# Replacing residues in a nanobody against ThiS

The target is the sulfur carrier protein ThiS from Pseudomonadota.

Target sequence: MGTTITIMLNGEPQQLPAMTLAAFVSLIGEPASLATAVNGEFVARDVRAAYQLKEGDEVMTFQPITGG

Starting nanobody, numbered sequentially along the chain: QVQLQESGGGLVMTGGSLRLSCAVSGRFFKKITMAWFRQAPGKEREFVSGMRTKRGSTYSADSVKDRFTISRDKTKNTVYLQMNSLKPEDTAVYYCAALLKRRDGDGNPLILTFYWGQGTQVTVSS

The two are predicted to dock like this:
Amino acid sequence: MGTTITIMLNGEPQQLPAMTLAAFVSLIGEPASLATAVNGEFVARDVRAAYQLKEGDEVMTFQPITGG
Amino acid sequence: QVQLQESGGGLVMTGGSLRLSCAVSGRFFKKITMAWFRQAPGKEREFVSGMRTKRGSTYSADSVKDRFTISRDKTKNTVYLQMNSLKPEDTAVYYCAALLKRRDGDGNPLILTFYWGQGTQVTVSS
């Protein structure tokens, strides 16, 4: 089957095939305005395709503040 | 349970085209994501293209986005990968995958489950 990795998504472990952050976000169906960080560093939408998720990565997702 | 069966692989010349099919059967969920992955000899499995079946939105890896198109036939529960302008580096076993996203009750974390087909060989020669 190929290598599976374990990442933390908002504190919860997830088992995935190896993939970029862009592919992952697209597959889980997050909104276009979503912000992401990996291991405490923001990853802008336009560079997600260059970030290959790896074993142990901590991925955090955020909704931007849009007001009340 | 989701069951996946790939077909359509084979030998093709550089520059040629091939269409892979993935027949989906078994227990069906309305909000399922379908994807194609591939694994070349000696390399890790890599994402190729994916589609959220309800909305029809698609995303493809940069290396194939101008050449490969994922689509589906709603009437046959079949997902396709149209591969154009094939190159020798596209040689791999291609796997169909289904991703199910669930929560078990209130407050429970999102659970991701991948189901995989058996794979179909694509070989691109000079």
């Amino acid at each position: 089957m190929g290598t599976t990795i374990t990442i933390m998504l908002n504190g919860e472990p997830q088992q995935l095939p190896a993939m970029t952050l862009a592919a992952f976000v697209s597959l889980i169906g997050e909104p276009a305005s979503l912000a992401t960080a990996v291991n405490g560093e923001f990853v802008a939408r336009d560079v997600r395709a260059a970030y290959q998720l790896k074993e142990g990565d901590e991925v955090m997702t955020f909704q931007p503040i849009t007001g009340g | 349970q989701v069951q996946l069966q790939e077909s359509g692989g084979g030998l093709v010349m550089t520059g040629g085209s091939l269409r892979l099919s993935c027949a989906v059967s078994g227990r069906f969920f309305k909000k399922i994501t379908m994807a194609w992955f591939r694994q070349a000899p000696g390399k890790e499995r890599e994402f190729v293209s994916g589609m959220r079946t309800k909305r029809g939105s698609t995303y493809s890896a940069d290396s194939v986005k101008d050449r490969f198109t994922i689509s589906r036939d709603k009437t046959k529960n079949t997902v396709y990968l149209q591969m154009n302008s094939l190159k020798p580096e596209d040689t791999a076993v291609y796997y169909c995958a289904a991703l199910l996203k669930r929560r078990d009750g209130d407050g429970n974390p999102l659970i991701l489950t991948f189901y995989w087909g058996q794979g179909t060989q694509v070989t691109v020669s000079s």

All structures and outcomes here are computed predictions, and none has been checked by experiment.

## CDR2 and the target helix

Binder Y59, in CDR2, lies against A22, A23 and S26 of a target helix. What does Y59N do?

It is predicted to impair binding, so the starting design remains the running best. No reliable bound arrangement emerges. Asparagine is probably too small and polar to cover the helix as the ring does.

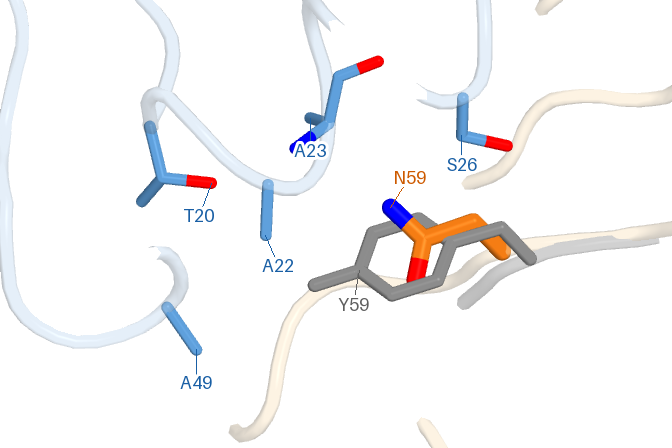
Y59N is shown near target A22, A23 and S26, with the old side chain gray, the new one orange and target residues blue. Each close-up shows one of several predicted models, with close polar atoms joined by dashes; a bond that most other predictions lack is treated as absent in the text.

Binder G50 grazes target L27, and binder R52 rests on target G29. How do G50Q and R52K fare together?

The predicted loss is large, and both are dropped. The nanobody cannot be placed with confidence. Glutamine may crowd a space that glycine leaves open, but the round does not separate the two replacements.

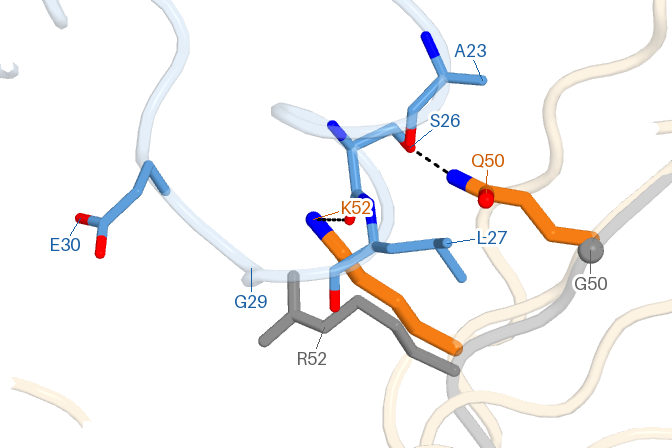
G50Q and R52K are shown with target A23, S26, L27, G29 and E30.

What if Y59V puts a small hydrophobic side chain where the binder's tyrosine meets target A22, A23 and S26?

Computed binding goes down, and tyrosine stays. The bound arrangement is again uncertain, which suggests that hydrophobic character cannot make up for the ring's reach and breadth.

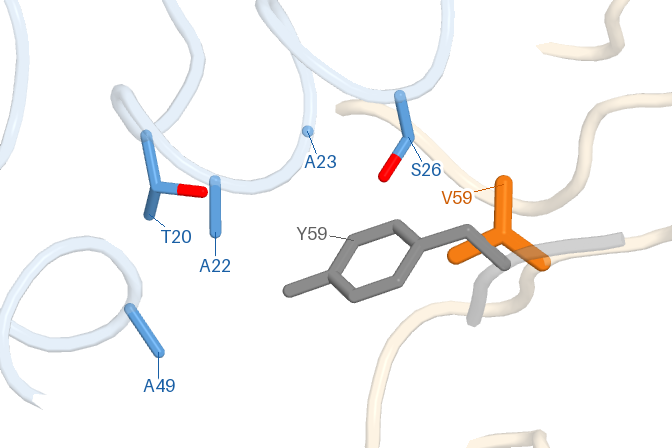
Y59V is shown beside target A22, A23 and S26.

R52I removes the charge from the binder residue lying against target G29. What follows?

Predicted binding is about the same, and the replacement is not kept. Isoleucine contacts target L27 instead, so one packing contact may simply stand in for another.

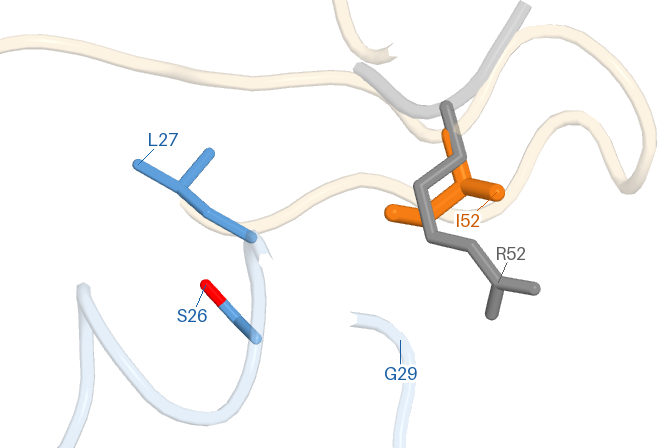
R52I is shown with target S26, L27 and G29.

## The CDRs along the helix and strand

Binder L99, in CDR3, touches target L27. What is the effect of shortening it with L99V?

The modelled interface improves, and this becomes the running best. V99 still touches L27, but the loop's other contacts shift. Binder R103 gains a salt bridge to target E30, while binder N108 and P109 meet target N10 and I28, respectively. Binder K101 and L110 lose hydrogen bonds to target I28 and Q14, and binder L112 leaves Q14. The benefit may come from how the loop settles around the smaller residue.

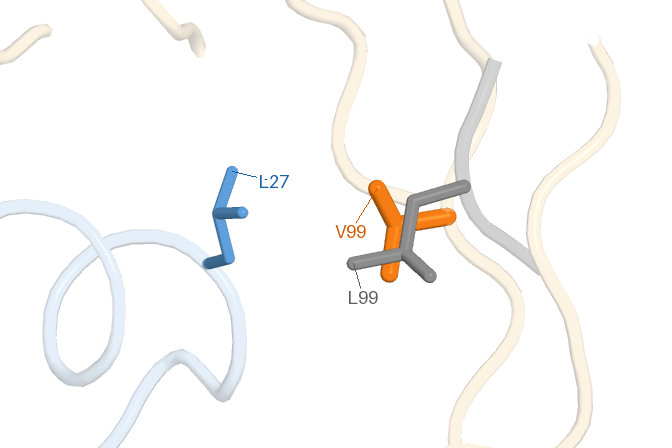
L99V is shown next to target L27.

With V99 in place, how does Y59I affect the binder's contact with target A22, A23 and S26?

The result is a predicted loss, so Y59 remains. No trustworthy placement is found. Isoleucine is larger than valine, but a branched side chain apparently still cannot substitute for the flat ring.

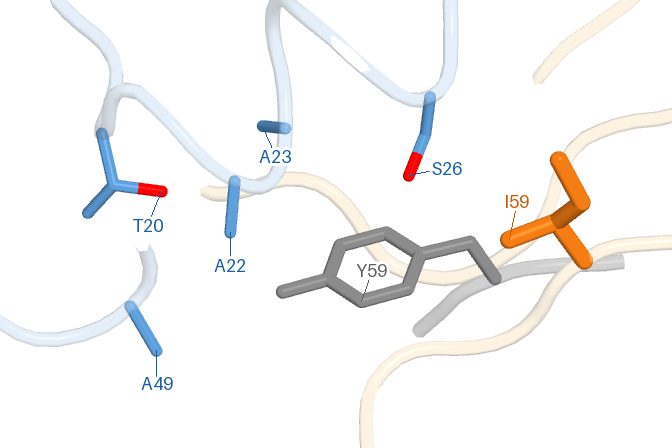
Y59I is shown near target A22, A23 and S26.

Binder F114 spans L16 and P17 on a target strand and L27 on the helix. What happens with F114S?

The modelled interface deteriorates, and phenylalanine is retained. Serine only brushes target Q15. The binder's framework picks up some contacts, but its F37 leaves target P17, and its T33 loses both packing and a hydrogen bond at target L27. The ring probably fills a hydrophobic space between strand and helix that serine cannot.

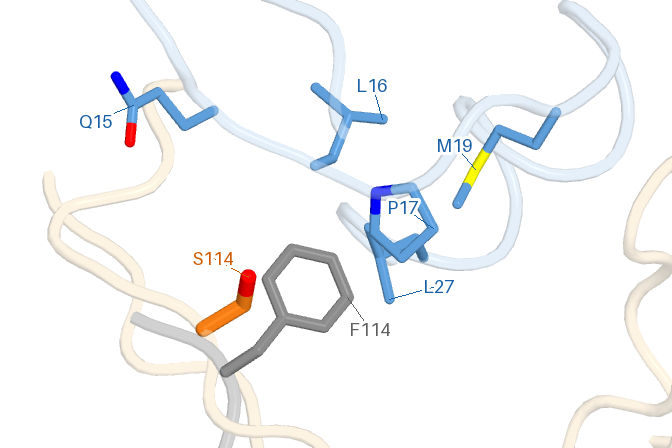
F114S is shown among target Q15, L16, P17, M19 and L27.

Binder Y59 covers target A22, A23 and S26, while binder N108 touches target N10. What comes of pairing Y59Q with N108V?

The pair is predicted to impair binding and is discarded. There is no dependable structure to inspect. Losing the tyrosine is a plausible cause, given the earlier rounds, although N108V may also contribute.

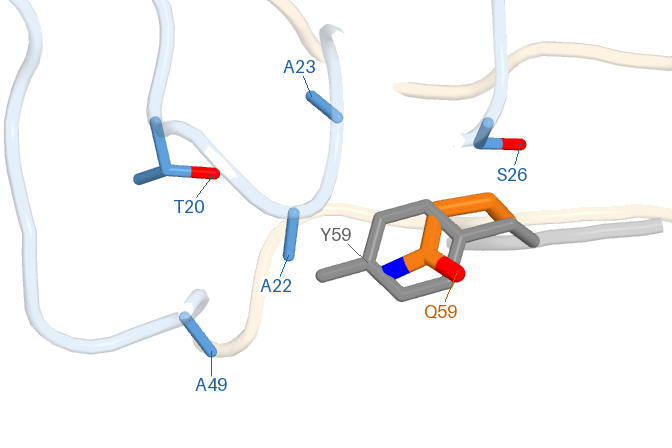
Y59Q is shown with target A22, A23 and S26.

Binder T33, in CDR1, sits against target L27 and hydrogen-bonds to its backbone, while binder L110 leans on target E12. How does the design respond to T33E with L110V?

Computed binding falls, and neither is kept. E33 lacks the hydrogen bond and only skims L27, which binder V99 also leaves. V110 makes faint contact with target E12 and Q14, and binder D104 ends up near the like-charged E12. Glutamate seems poorly suited to a spot beside a leucine, but either replacement could be responsible.

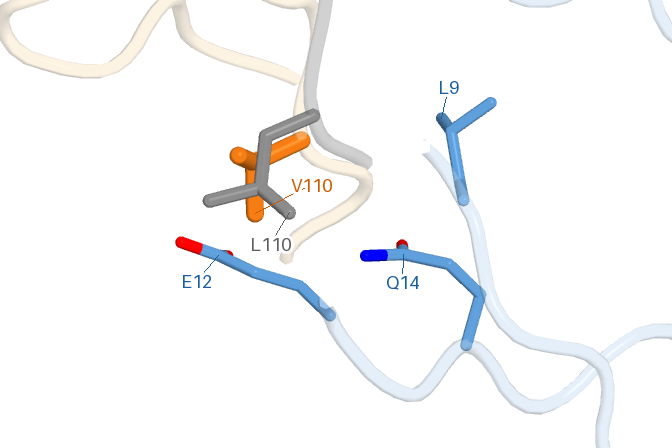
L110V is shown near target L9, E12 and Q14.

Binder I111 makes a backbone hydrogen bond to target Q14 and nestles against target F24 and I28. What does I111S change?

Predicted binding hardly moves, and the running best keeps isoleucine. Serine just grazes Q14, but neighbouring binder L112 takes over the hydrogen bond and the contacts with F24 and I28. The loop appears to compensate by shifting along by a residue.

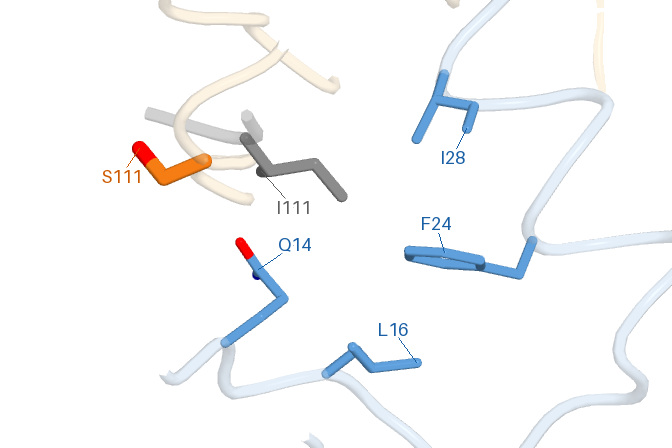
I111S is shown with target Q14, L16, F24 and I28.

In the running best, binder K101 touches target I28 and hydrogen-bonds to the backbone of target L27, while binder L112 has no consistent contact. What do K101L and L112V do together?

They bring a predicted gain, and both are carried forward. L101 stays against I28 without the hydrogen bond, and V112 meets target F24 and bonds through its backbone to target Q14. Binder P109 and L110 gain backbone hydrogen bonds to target N10 and Q14, respectively, while binder I111 gives up its bond to Q14. Better backbone pairing and a nonpolar partner for I28 may both help, though neither replacement is tested alone.

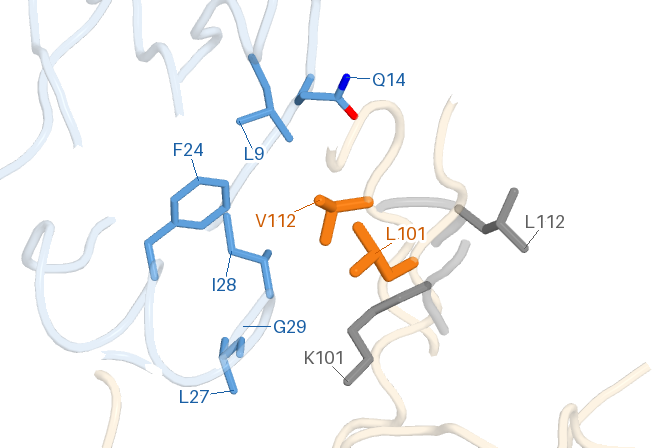
K101L and L112V are shown with target Q14, F24, L27 and I28.

T33S removes a methyl group from the binder residue that touches target L27 and bonds to its backbone. How does this round turn out?

Computed binding goes up, and S33 joins the running best. Serine preserves both interactions, binder A35 now reaches L27, and binder F47 replaces F114 against target M19. The smaller residue may allow a closer fit while still supplying a hydroxyl.

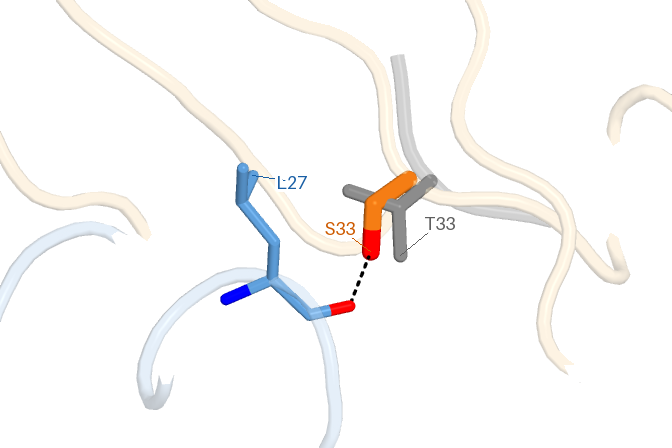
T33S is shown beside target L27.

## Around target E12 and E30

Binder I32 has no lasting contact with the target, and binder I111 now only brushes target Q14. What results from I32D with I111R?

The pair is predicted to improve binding and enters the running best. R111 forms a salt bridge with target E12 and a hydrogen bond to the backbone of target P13, while D32 still has no steady partner. Smaller packing contacts shift too, with binder L110 reaching target N10 and binder F114 regaining target M19. Arginine's charge pairing is the likelier explanation, but an indirect effect of D32 cannot be excluded.

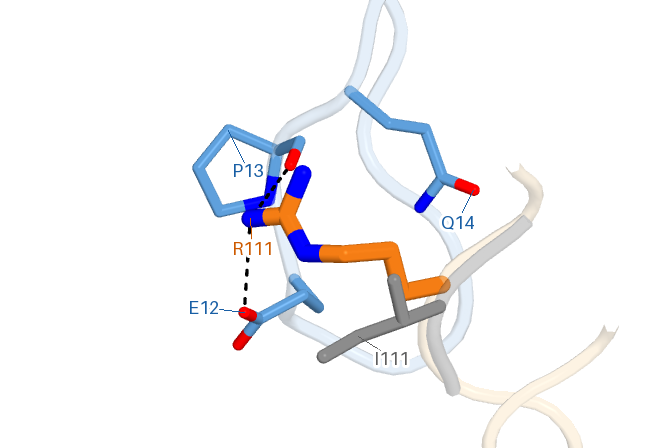
I111R is shown with target E12, P13 and Q14.

Binder R55, in CDR2, lies against target E30 and forms a salt bridge with it. What is the effect of R55L?

Computed binding is essentially unchanged, and arginine stays. Leucine touches E30 without the salt bridge, and binder R52 leaves target G29. This charge pair may add little, as is common for salt bridges exposed to water.

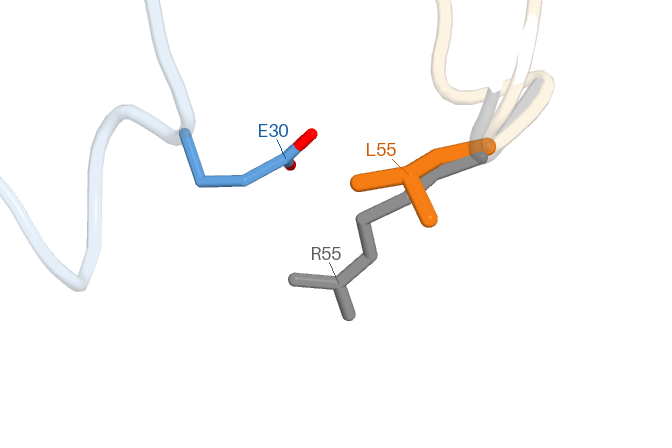
R55L is shown next to target E30.

Binder L110 contacts target N10 and E12, and its backbone hydrogen-bonds to target Q14. How does L110I compare?

There is no clear predicted gain or loss, so leucine remains. Isoleucine keeps the E12 contact and the backbone bond but leaves N10, while binder E44 gains a hydrogen bond to the backbone of target T3. The exact branching seems to matter little.

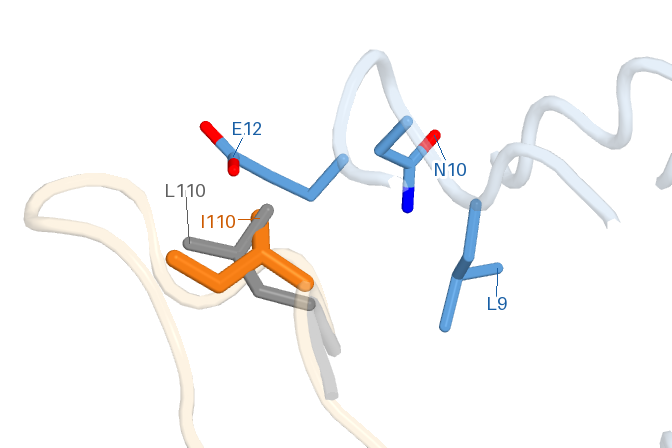
L110I is shown near target L9, N10 and E12.

What if L110S puts a small polar residue in place of the same binder leucine, beside target N10, E12 and Q14?

The modelled interface holds about level, and the running best is unchanged. Serine loses the packing but retains the bond to Q14, suggesting that this position contributes mainly through its backbone.

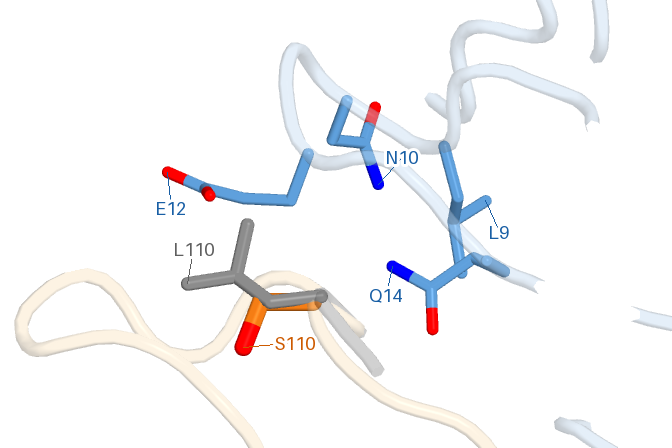
L110S is shown with target L9, N10, E12 and Q14.

Binder S33 touches target L27 and bonds to its backbone, while binder L110 lies along target N10, E12 and Q14. What happens with S33L and L110K?

Computed binding drops sharply, and both are rejected. L33 still touches L27 but cannot make the hydroxyl's hydrogen bond. Binder R52 also loses its bond to the L27 backbone, and binder S57 its bond to target E30. K110 keeps the Q14 bond and adds one to the N10 backbone. Since position 110 tolerates other replacements, bulk at 33 is the more probable cause, though it is not isolated.

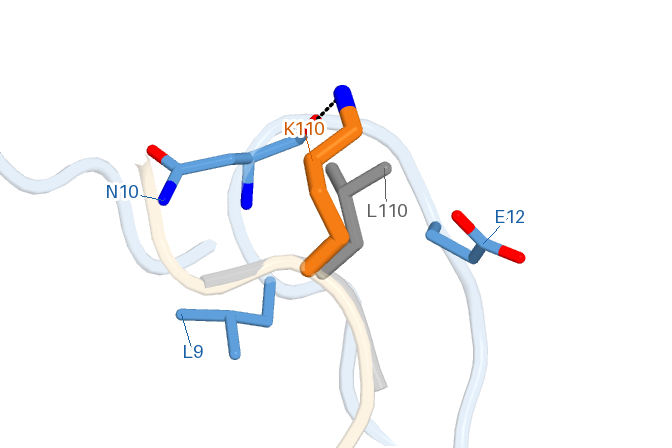
L110K is shown beside target L9, N10 and E12.

Binder R55 pairs with target E30, and binder V99 now makes only light contact with target L27. How do R55K and V99F fare?

The modelled interface deteriorates, so neither is adopted. K55 touches E30 without a salt bridge. F99 settles against L27, but binder F114 loses its contacts with target M19 and L27. Because R55L gives up the salt bridge at little predicted cost, the likelier problem is that the new ring displaces F114.

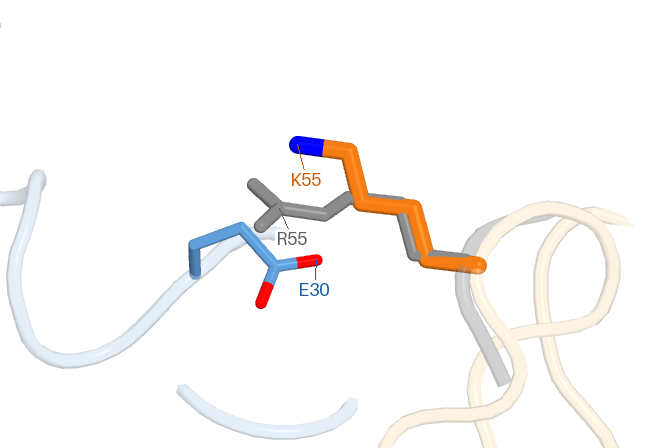
R55K is shown with target E30.

## The whole interface

The best design overall carries I32D, T33S, L99V, K101L, I111R and L112V. Its predicted binding is far better than that of the starting nanobody, and its interface is modelled with confidence.

Final sequence: QVQLQESGGGLVMTGGSLRLSCAVSGRFFKKDSMAWFRQAPGKEREFVSGMRTKRGSTYSADSVKDRFTISRDKTKNTVYLQMNSLKPEDTAVYYCAAVLLRRDGDGNPLRVTFYWGQGTQVTVSS

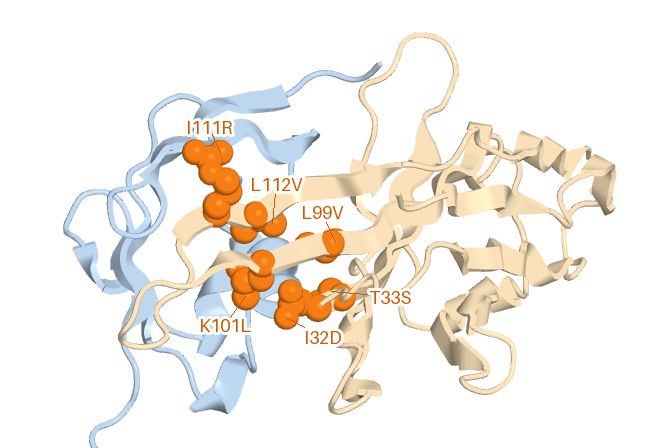
The final complex is shown with the target pale blue, the binder pale orange and the side chains that differ from the start as orange spheres.

The predictions favor a binder that covers the target helix and adjacent strand with aromatic rings. Binder Y59 lies across target A22, A23 and S26, and binder F114 links target P17, M19 and L27. Framework residues F37, F47 and W116 add to this surface, although no round varies them.

Near target L27, the predictions favor small binder side chains: serine at 33, with its hydrogen bond to the target backbone, and valine at 99. Nonpolar binder L101 and V112, favored as a pair, meet target I28 and F24.

Along the strand and its adjoining loop, the binder's backbone at 109, 110 and 112 hydrogen-bonds to target N10 and Q14, and the side chain at 110 can vary. Binder arginines face the target's glutamates, with R102 and R111 at E12 and R52 and R55 at E30. R111 arrives with a predicted gain, whereas the charge at 55 appears dispensable.

The predictions argue against replacing the rings at binder 59 and 114 with smaller side chains. Less certainly, because the evidence comes from paired replacements, they also discourage bulk or negative charge at 33 and large residues at 50 and 99.